Mutating a nanobody against the 4-vinyl reductase 4VR

The target was the 4-vinyl reductase 4VR from Methanotorris formicicus, or possibly one domain of it.

Target sequence: MSYIAIKKIKEKGSEITLYEIGYEFGKFLKPKNIRELKTFFRKNNLGILEIESRKPFILKVRECAMCGGLEINEPICYFDAGLLAGALECILNKTVVVDEIKCMGQGYDACYFKIGVVNNNPTISEY

The site spanned a helical surface, including target E15, I16, Y19 and Y23, and strands carrying target V96 to D99 and K114 to V117, with their adjoining loops. The binder was a nanobody of 125 residues.

Starting sequence: EVQLVESGGGLVQPGGSLRLSCAASGFTVIRYFIAWFRQAPGKEREGVSGIVSHKGSTYYADSVKGRFTISSDNAKNTVYLQMNSLRPEDTAVYYCARYSAEGTITLSPESFAYWGKGTLVTVSS

Here is the predicted structure of the unmutated complex.
């Protein structure tokens, strides 16, 4: 990823836009389970998706295509976070939020994503 | 640094309305479950409403359903609580909070890591 792309990612609104695009993409994939999602990552050279921990629920992406080789001081994989949220929503049939807590661009061995699952009956309609 | 700043509290008559705002900084609300809590004098802090803004999913305590509406403006990084048909028992300090982004999310205070300082709502009869 070029230095120009890093500047664009940090611009106003880019985080929101990338997360939303990722979310819609993850929903479009409609994976049935994490195995299908792992296969998608491998076949499309997005990195190697693994379950790091179940309690707390953390997924990791090794050899991440988005931030590999970058030198940054904060997590930037907003598209991947959105993608995981949309995909996991399909797998779990529950609302999911995803926050990247560690990034290869910061120097870690992988990108780490913390998963929050809403376990209540959310209201879709609004007043 | 993560900050949540509530505003819009005040004194209102029963049956009246108020709109609370929660301005967030240091993070983007779209990636988190954001909730309103309230604490009346001598009582425990209780969940009022929550939102997952990227999906538009909303959650309400039974005591406020039909009277309160949570919403967000992602471009302004702000979450709102529209409170209608207010009652004296709605009198409390209202807090905005961000979920810790791990585990199972409920409207329980222990699920939330970041809190605003609160805004006072007084409904006097």
């Amino acid at each position: 990823m070029s230095y120009i792309a890093i500047k664009k990612i940090k611009e106003k609104g880019s985080e929101i836009t990338l997360y939303e695009i990722g979310y819609e993409f993850g929903k479009f994939l409609k994976p049935k389970n994490i195995r299908e999602l792992k296969t998608f990552f491998r076949k499309n050279n997005l990195g190697i998706l693994e379950i790091e921990s179940r309690k707390p629920f953390i997924l990791k992406v090794r050899e991440c295509a988005m931030c590999g080789g970058l030198e940054i001081n904060e997590p930037i994989c907003y598209f991947d976070a959105g993608l995981l949220a949309g995909a996991l929503e399909c797998i779990l049939n529950k609302t999911v939020v995803v926050d990247e807590i560690k990034c290869m661009g910061q120097g870690y061995d992988a990108c780490y994503f913390k998963i929050g699952v809403v376990n209540n009956n959310p209201t879709i309609s609004e007043y | 640094e993560v900050q949540l700043v509530e505003s819009g509290g005040g004194l209102v008559q029963p049956g009246g309305s108020l709109r609370l705002s929660c301005a967030a900084s240091g993070f983007t609300v779209i990636r988190y479950f954001i909730a309103w809590f309230r604490q009346a004098p001598g009582k425990e802090r209780e969940g009022v409403s929550g939102i997952v803004s990227h999906k538009g999913s909303t959650y309400y305590a039974d005591s406020v359903k039909g009277r309160f509406t949570i919403s967000s403006d992602n471009a302004k990084n702000t979450v709102y609580l529209q409170m209608n048909s207010l009652r004296p028992e709605d009198t409390a300090v209202y807090y905005c909070a961000r979920y810790s982004a791990e585990g199972t999310i409920t409207l329980s205070p222990e699920s939330f890591a970041y809190w605003g300082k609160g805004t006072l709502v007084t409904v006097s009869s």

Numbering runs sequentially along each chain rather than by an antibody scheme, and residues belong to the binder unless marked as the target's. All structures and binding effects were computed, not measured. Each step mutated the best design so far and was compared with it.

1. K55→A replaced a CDR2 lysine that formed a salt bridge with target E89 and a hydrogen bond with target T95. The result was a better predicted binder, and the mutation was kept. Alanine only grazed the target, but S57 now packed against target T95 and hydrogen-bonded to it. Removing the long side chain may have let the loop settle closer.

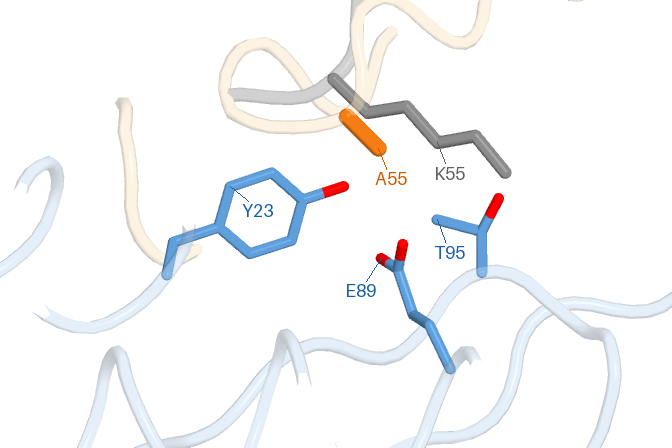
K55→A near target Y23, E89 and T95, with the old side chain gray, the new one orange and target residues blue. Each close-up shows one of several predicted models, with close polar atoms joined by dashes; only those that persist from model to model count as bonds in the text.

2. V52→I/I105→F enlarged two hydrophobic residues. V52 in CDR2 rested on target T95 and V97, while I105 in CDR3 lay along target G116 to V118. By the model, this design was far less likely to bind, and it was dropped. No reliable complex emerged. Crowding was a plausible cause, though either mutation could have been responsible.

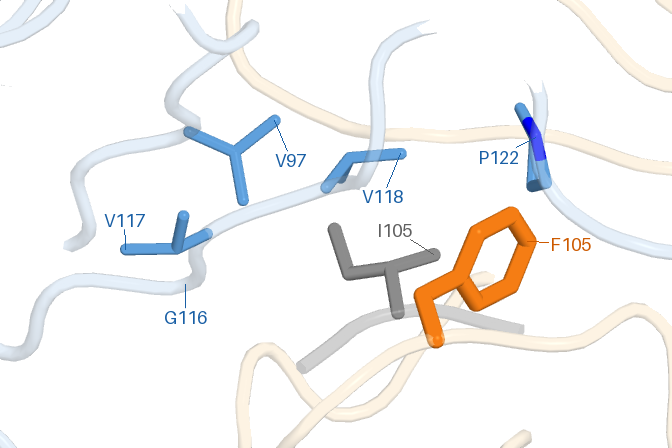
I105→F near target V97, G116, V117 and V118.

3. E102→R/G103→W altered CDR3, where E102 touched target K114 and G103 made a backbone hydrogen bond with target V117. The pair gave a poorer predicted binder and was discarded. Tryptophan kept that bond and reached target F57, but arginine made little contact. A positive charge near target K114, or bulk in place of a flexible glycine, may have been unfavorable.

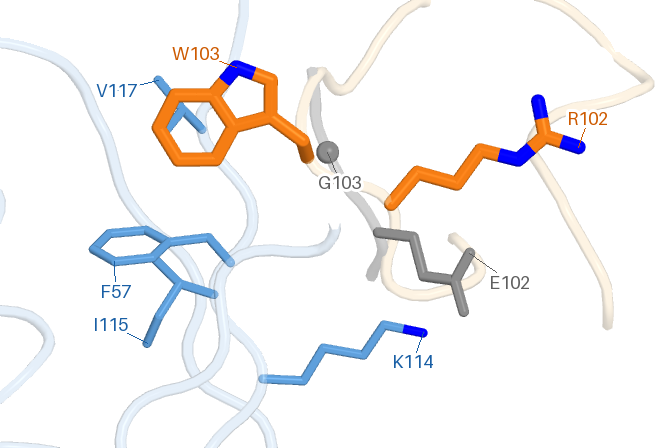
E102→R/G103→W near target F57, K114, I115 and V117.

4. E102→D shortened the acidic side chain lying against target K114. Predicted binding was essentially unchanged, so glutamate stayed. Aspartate formed a salt bridge with that lysine, suggesting that either acid suited the position.

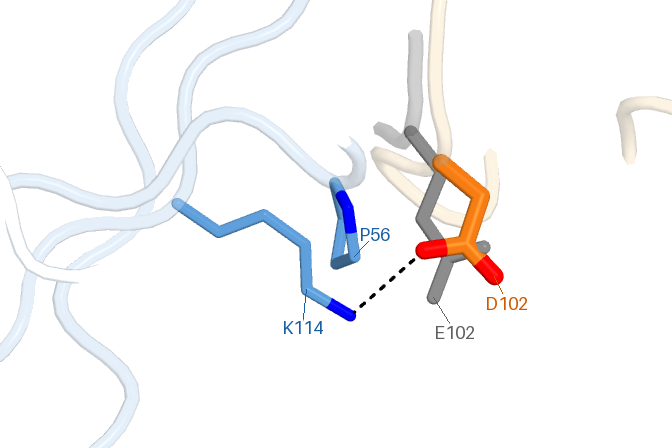
E102→D near target P56 and K114.

5. H54→R replaced a CDR2 histidine that packed against target Y19, Y23 and V97 and hydrogen-bonded to target Y19 and the target V96 backbone. The model rated this design less likely to bind, and it was set aside. Arginine still touched both tyrosines but made neither hydrogen bond. A flexible chain probably fitted here less well than a ring.

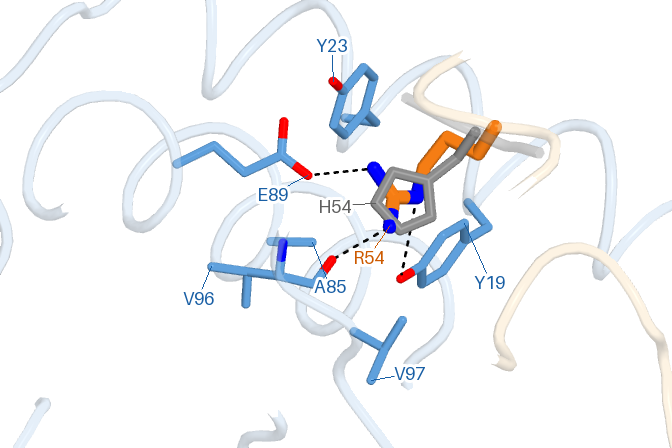
H54→R near target Y19, Y23, V96 and V97.

6. F33→W/A55→L added bulk at two lightly engaged positions. F33 in CDR1 brushed target V97, and A55 skimmed target Y23, E89 and T95. This far poorer predicted binder was rejected. It could not be placed confidently on the target, perhaps because one or both larger side chains lacked room.

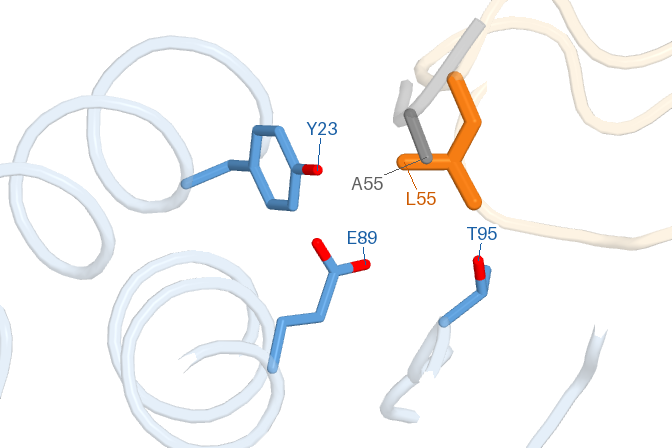
A55→L near target Y23, E89 and T95.

7. H54→Y put a larger ring in place of the histidine beside target Y19, Y23 and V97. The design was more likely to bind, by the model, and became the best design so far. Tyrosine preserved the hydrogen bonds to target Y19 and V96 and packed against both target tyrosines. Elsewhere, G103 gained a backbone bond to target I115, and I105 met target V97. The ring probably suited its aromatic neighbors while still offering a polar group.

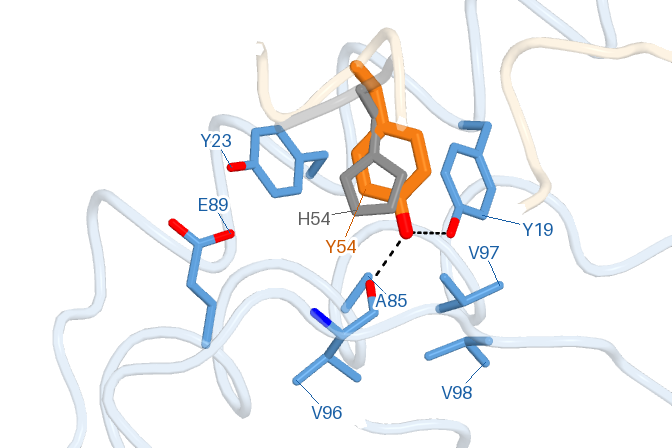
H54→Y near target Y19, Y23, V96 and V97.

8. A101→L extended a CDR3 alanine that scarcely reached target K114. The design was about as likely to bind, by the model, and was not adopted. Leucine packed against target D99 and K114 and made a backbone hydrogen bond to the latter, but G103 lost its bond to target I115. The changes may have cancelled out.

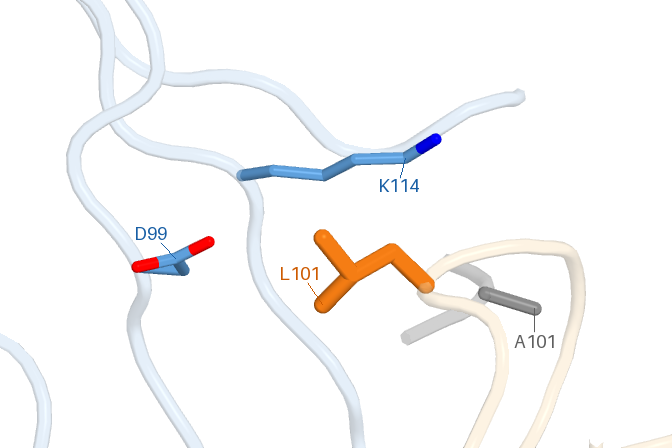
A101→L near target D99 and K114.

9. R31→P/G103→V changed two loops. R31 in CDR1 formed salt bridges with target E15 and D99 and leaned on target Y19 and Y78, while G103 bonded to the backbone of target I115 and V117. A poorer predicted binder resulted and was dropped. Proline touched only target Y19, valine made only glancing contacts, and T28 lost its hydrogen bond to target E15. Lost polar interactions in either loop could explain the decline.

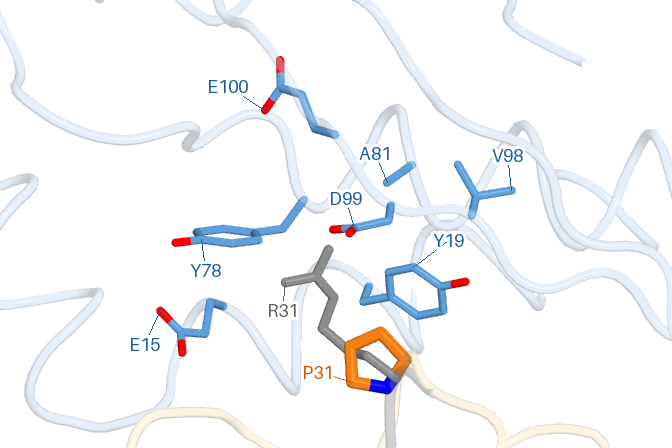
R31→P near target E15, Y19, Y78 and D99.

10. F33→Y added a hydroxyl to a ring that by now rested on target V118. Predicted binding stayed about level, and phenylalanine was retained. Tyrosine made the same contact, so the hydroxyl apparently added little.

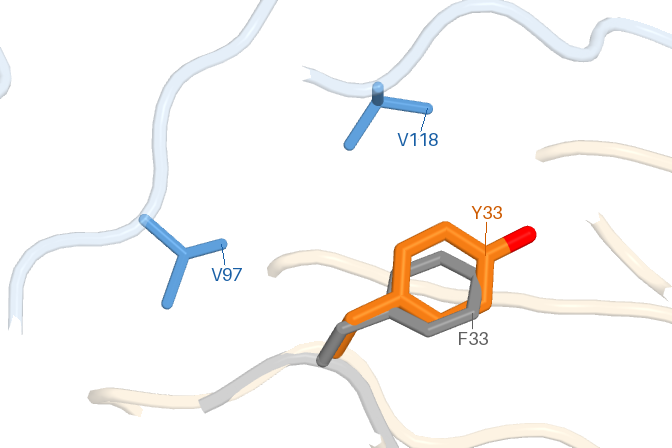
F33→Y near target V97 and V118.

11. F33→I exchanged the same ring on target V118 for a branched aliphatic side chain. The model found this design far less likely to bind, and it was discarded. With no dependable complex, contacts could not explain the loss, but the tolerance of tyrosine suggested that a flat ring mattered, perhaps to support the binding loops.

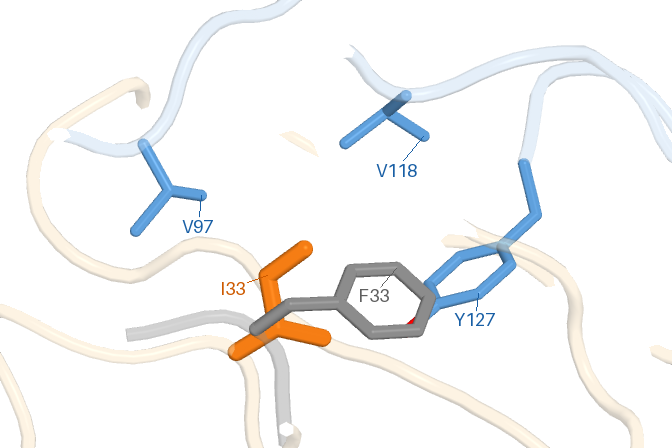
F33→I near target V97, V118 and Y127.

12. R31→T/Y54→H replaced the arginine bridging target E15 and D99 and the tyrosine against target Y19 and Y23. The outcome was a poorer predicted binder, and neither mutation was kept. Threonine touched target Y19 but formed no salt bridges, while histidine packed against that residue without hydrogen-bonding to it. Both losses may have contributed.

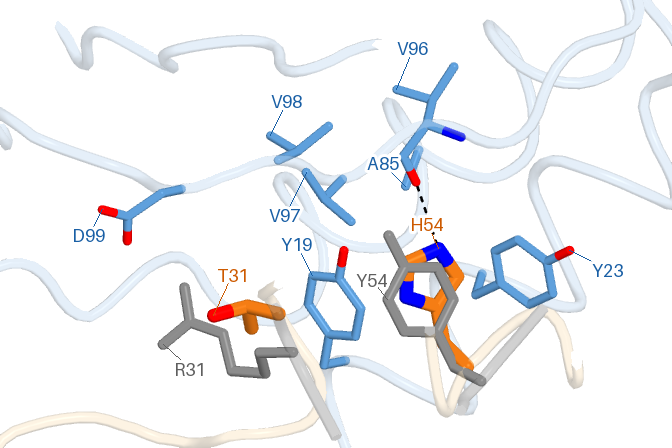
R31→T/Y54→H near target Y19, Y23, V96 and D99.

13. Y32→D/Y54→F replaced two tyrosines. Y32 in CDR1 hydrogen-bonded to target D99, and Y54 to target Y19 and V96. This design was a far poorer predicted binder and was abandoned. Aspartate found no stable contact, and phenylalanine kept the aromatic packing without the hydrogen bonds. Repulsion from target D99 and the missing hydroxyls were likely causes, which this step could not separate.

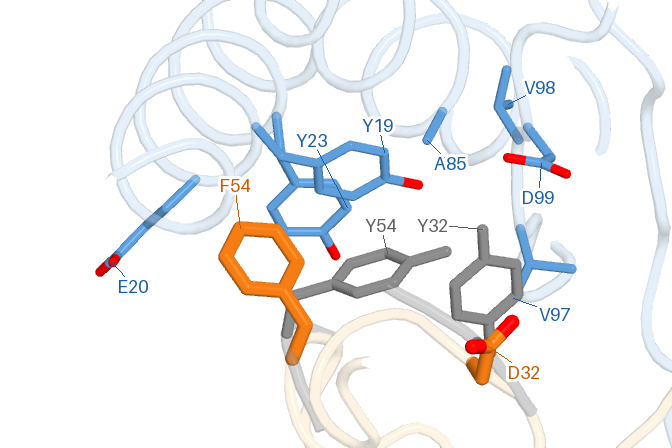
Y32→D/Y54→F near target Y19, Y23 and D99.

14. I30→G/A101→L removed a CDR1 side chain lying on target I16 and E20 and again extended the alanine near target K114. By the model, the design was more likely to bind, and both mutations were carried forward. Glycine hardly touched target I16, leucine packed against target D99 and K114, and Y99 met target V97, although G103 lost both backbone bonds. Because A101→L alone had been neutral, glycine probably made the difference, by itself or with leucine, perhaps by relaxing CDR1.

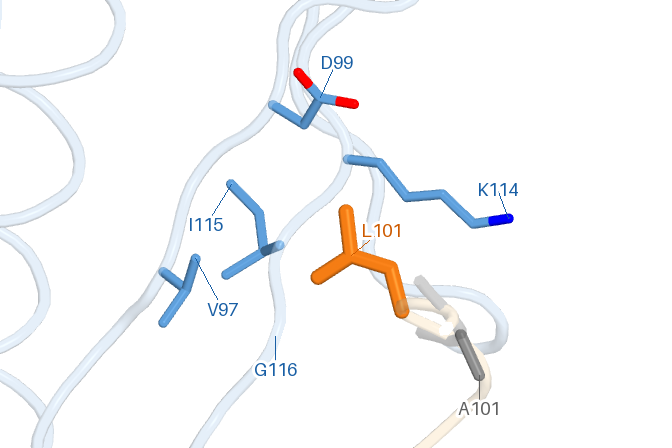
A101→L near target V97, D99 and K114.

15. Y54→H, now on its own, reverted the tyrosine bonded to target Y19 and V96. It produced a poorer predicted binder, so tyrosine stayed. Histidine kept the aromatic packing and the bond to target V96, but not the bond to target Y19. Tyrosine's longer reach may have satisfied both partners more readily.

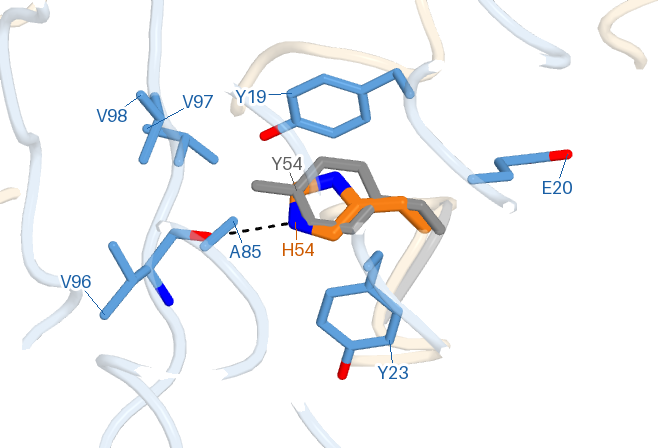
Y54→H near target Y19, Y23, V96 and V97.

16. Y99→S/I105→V shrank two CDR3 residues. Y99 touched target V97, and I105 packed against target V97 and G116 to V118. The pair gave a better predicted binder and was kept. Serine made no lasting contact, and valine retained only the backbone bonds to target V117 and N119. However, L101 shifted from target D99 onto target V97 and G116, and G103 regained its bond to target V117. The slimmer loop may have seated better along the strand.

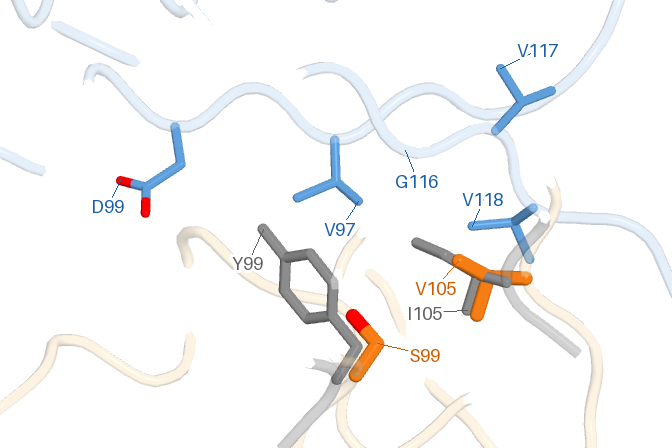
Y99→S/I105→V near target V97, G116, V117 and V118.

17. Y59→I/V105→I replaced a CDR2 tyrosine that hydrogen-bonded to target T95 and touched target V118, along with the valine paired with target V117 and N119. Predicted binding was much the same, and neither mutation was adopted. I59 touched target N120 and I105 recovered packing along the strand, while G103 lost its bond to target V117. Gains and losses apparently balanced.

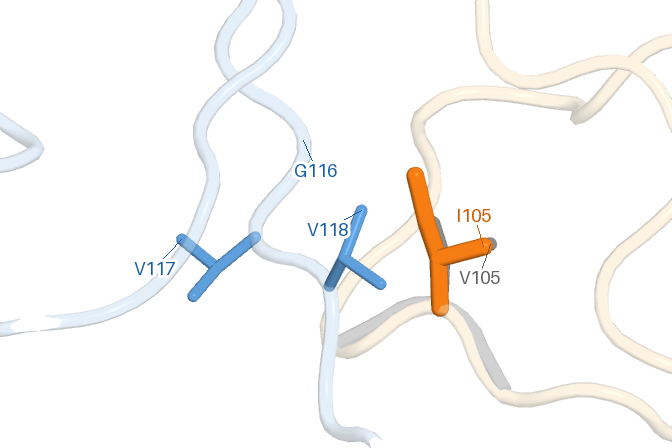
V105→I near target G116, V117 and V118.

The best design overall came from step 16 and carried I30→G/H54→Y/K55→A/Y99→S/A101→L/I105→V. It was a far better predicted binder than the starting nanobody, with a confidently modelled interface.

Final sequence: EVQLVESGGGLVQPGGSLRLSCAASGFTVGRYFIAWFRQAPGKEREGVSGIVSYAGSTYYADSVKGRFTISSDNAKNTVYLQMNSLRPEDTAVYYCARSSLEGTVTLSPESFAYWGKGTLVTVSS

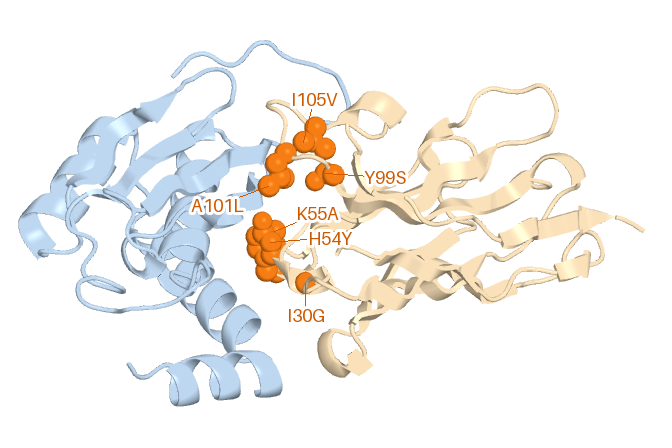
The final complex, with the target pale blue, the binder pale orange and side chains that differ from the start as orange spheres.

Against this target, the predictions favored R31 and Y32 facing the acidic patch, where arginine bridged target E15 and D99 and tyrosine hydrogen-bonded to the latter. They preferred tyrosine at 54, combining aromatic packing against target Y19 and Y23 with hydrogen bonds, and phenylalanine or tyrosine at 33. In CDR3, either acid at 102 suited target K114, leucine fitted at 101, and G103 and V105 paired with the target backbone. Small residues at 30, 55 and 99 accompanied the gains, although only alanine at 55 was tested alone.

The predictions argued against isoleucine at 33 and arginine at 54. With less certainty about individual causes, they also disfavored combinations that removed R31, placed an acid at 32, reversed the charge at 102, or added bulk at 52, 55, 103 or, beyond isoleucine, 105.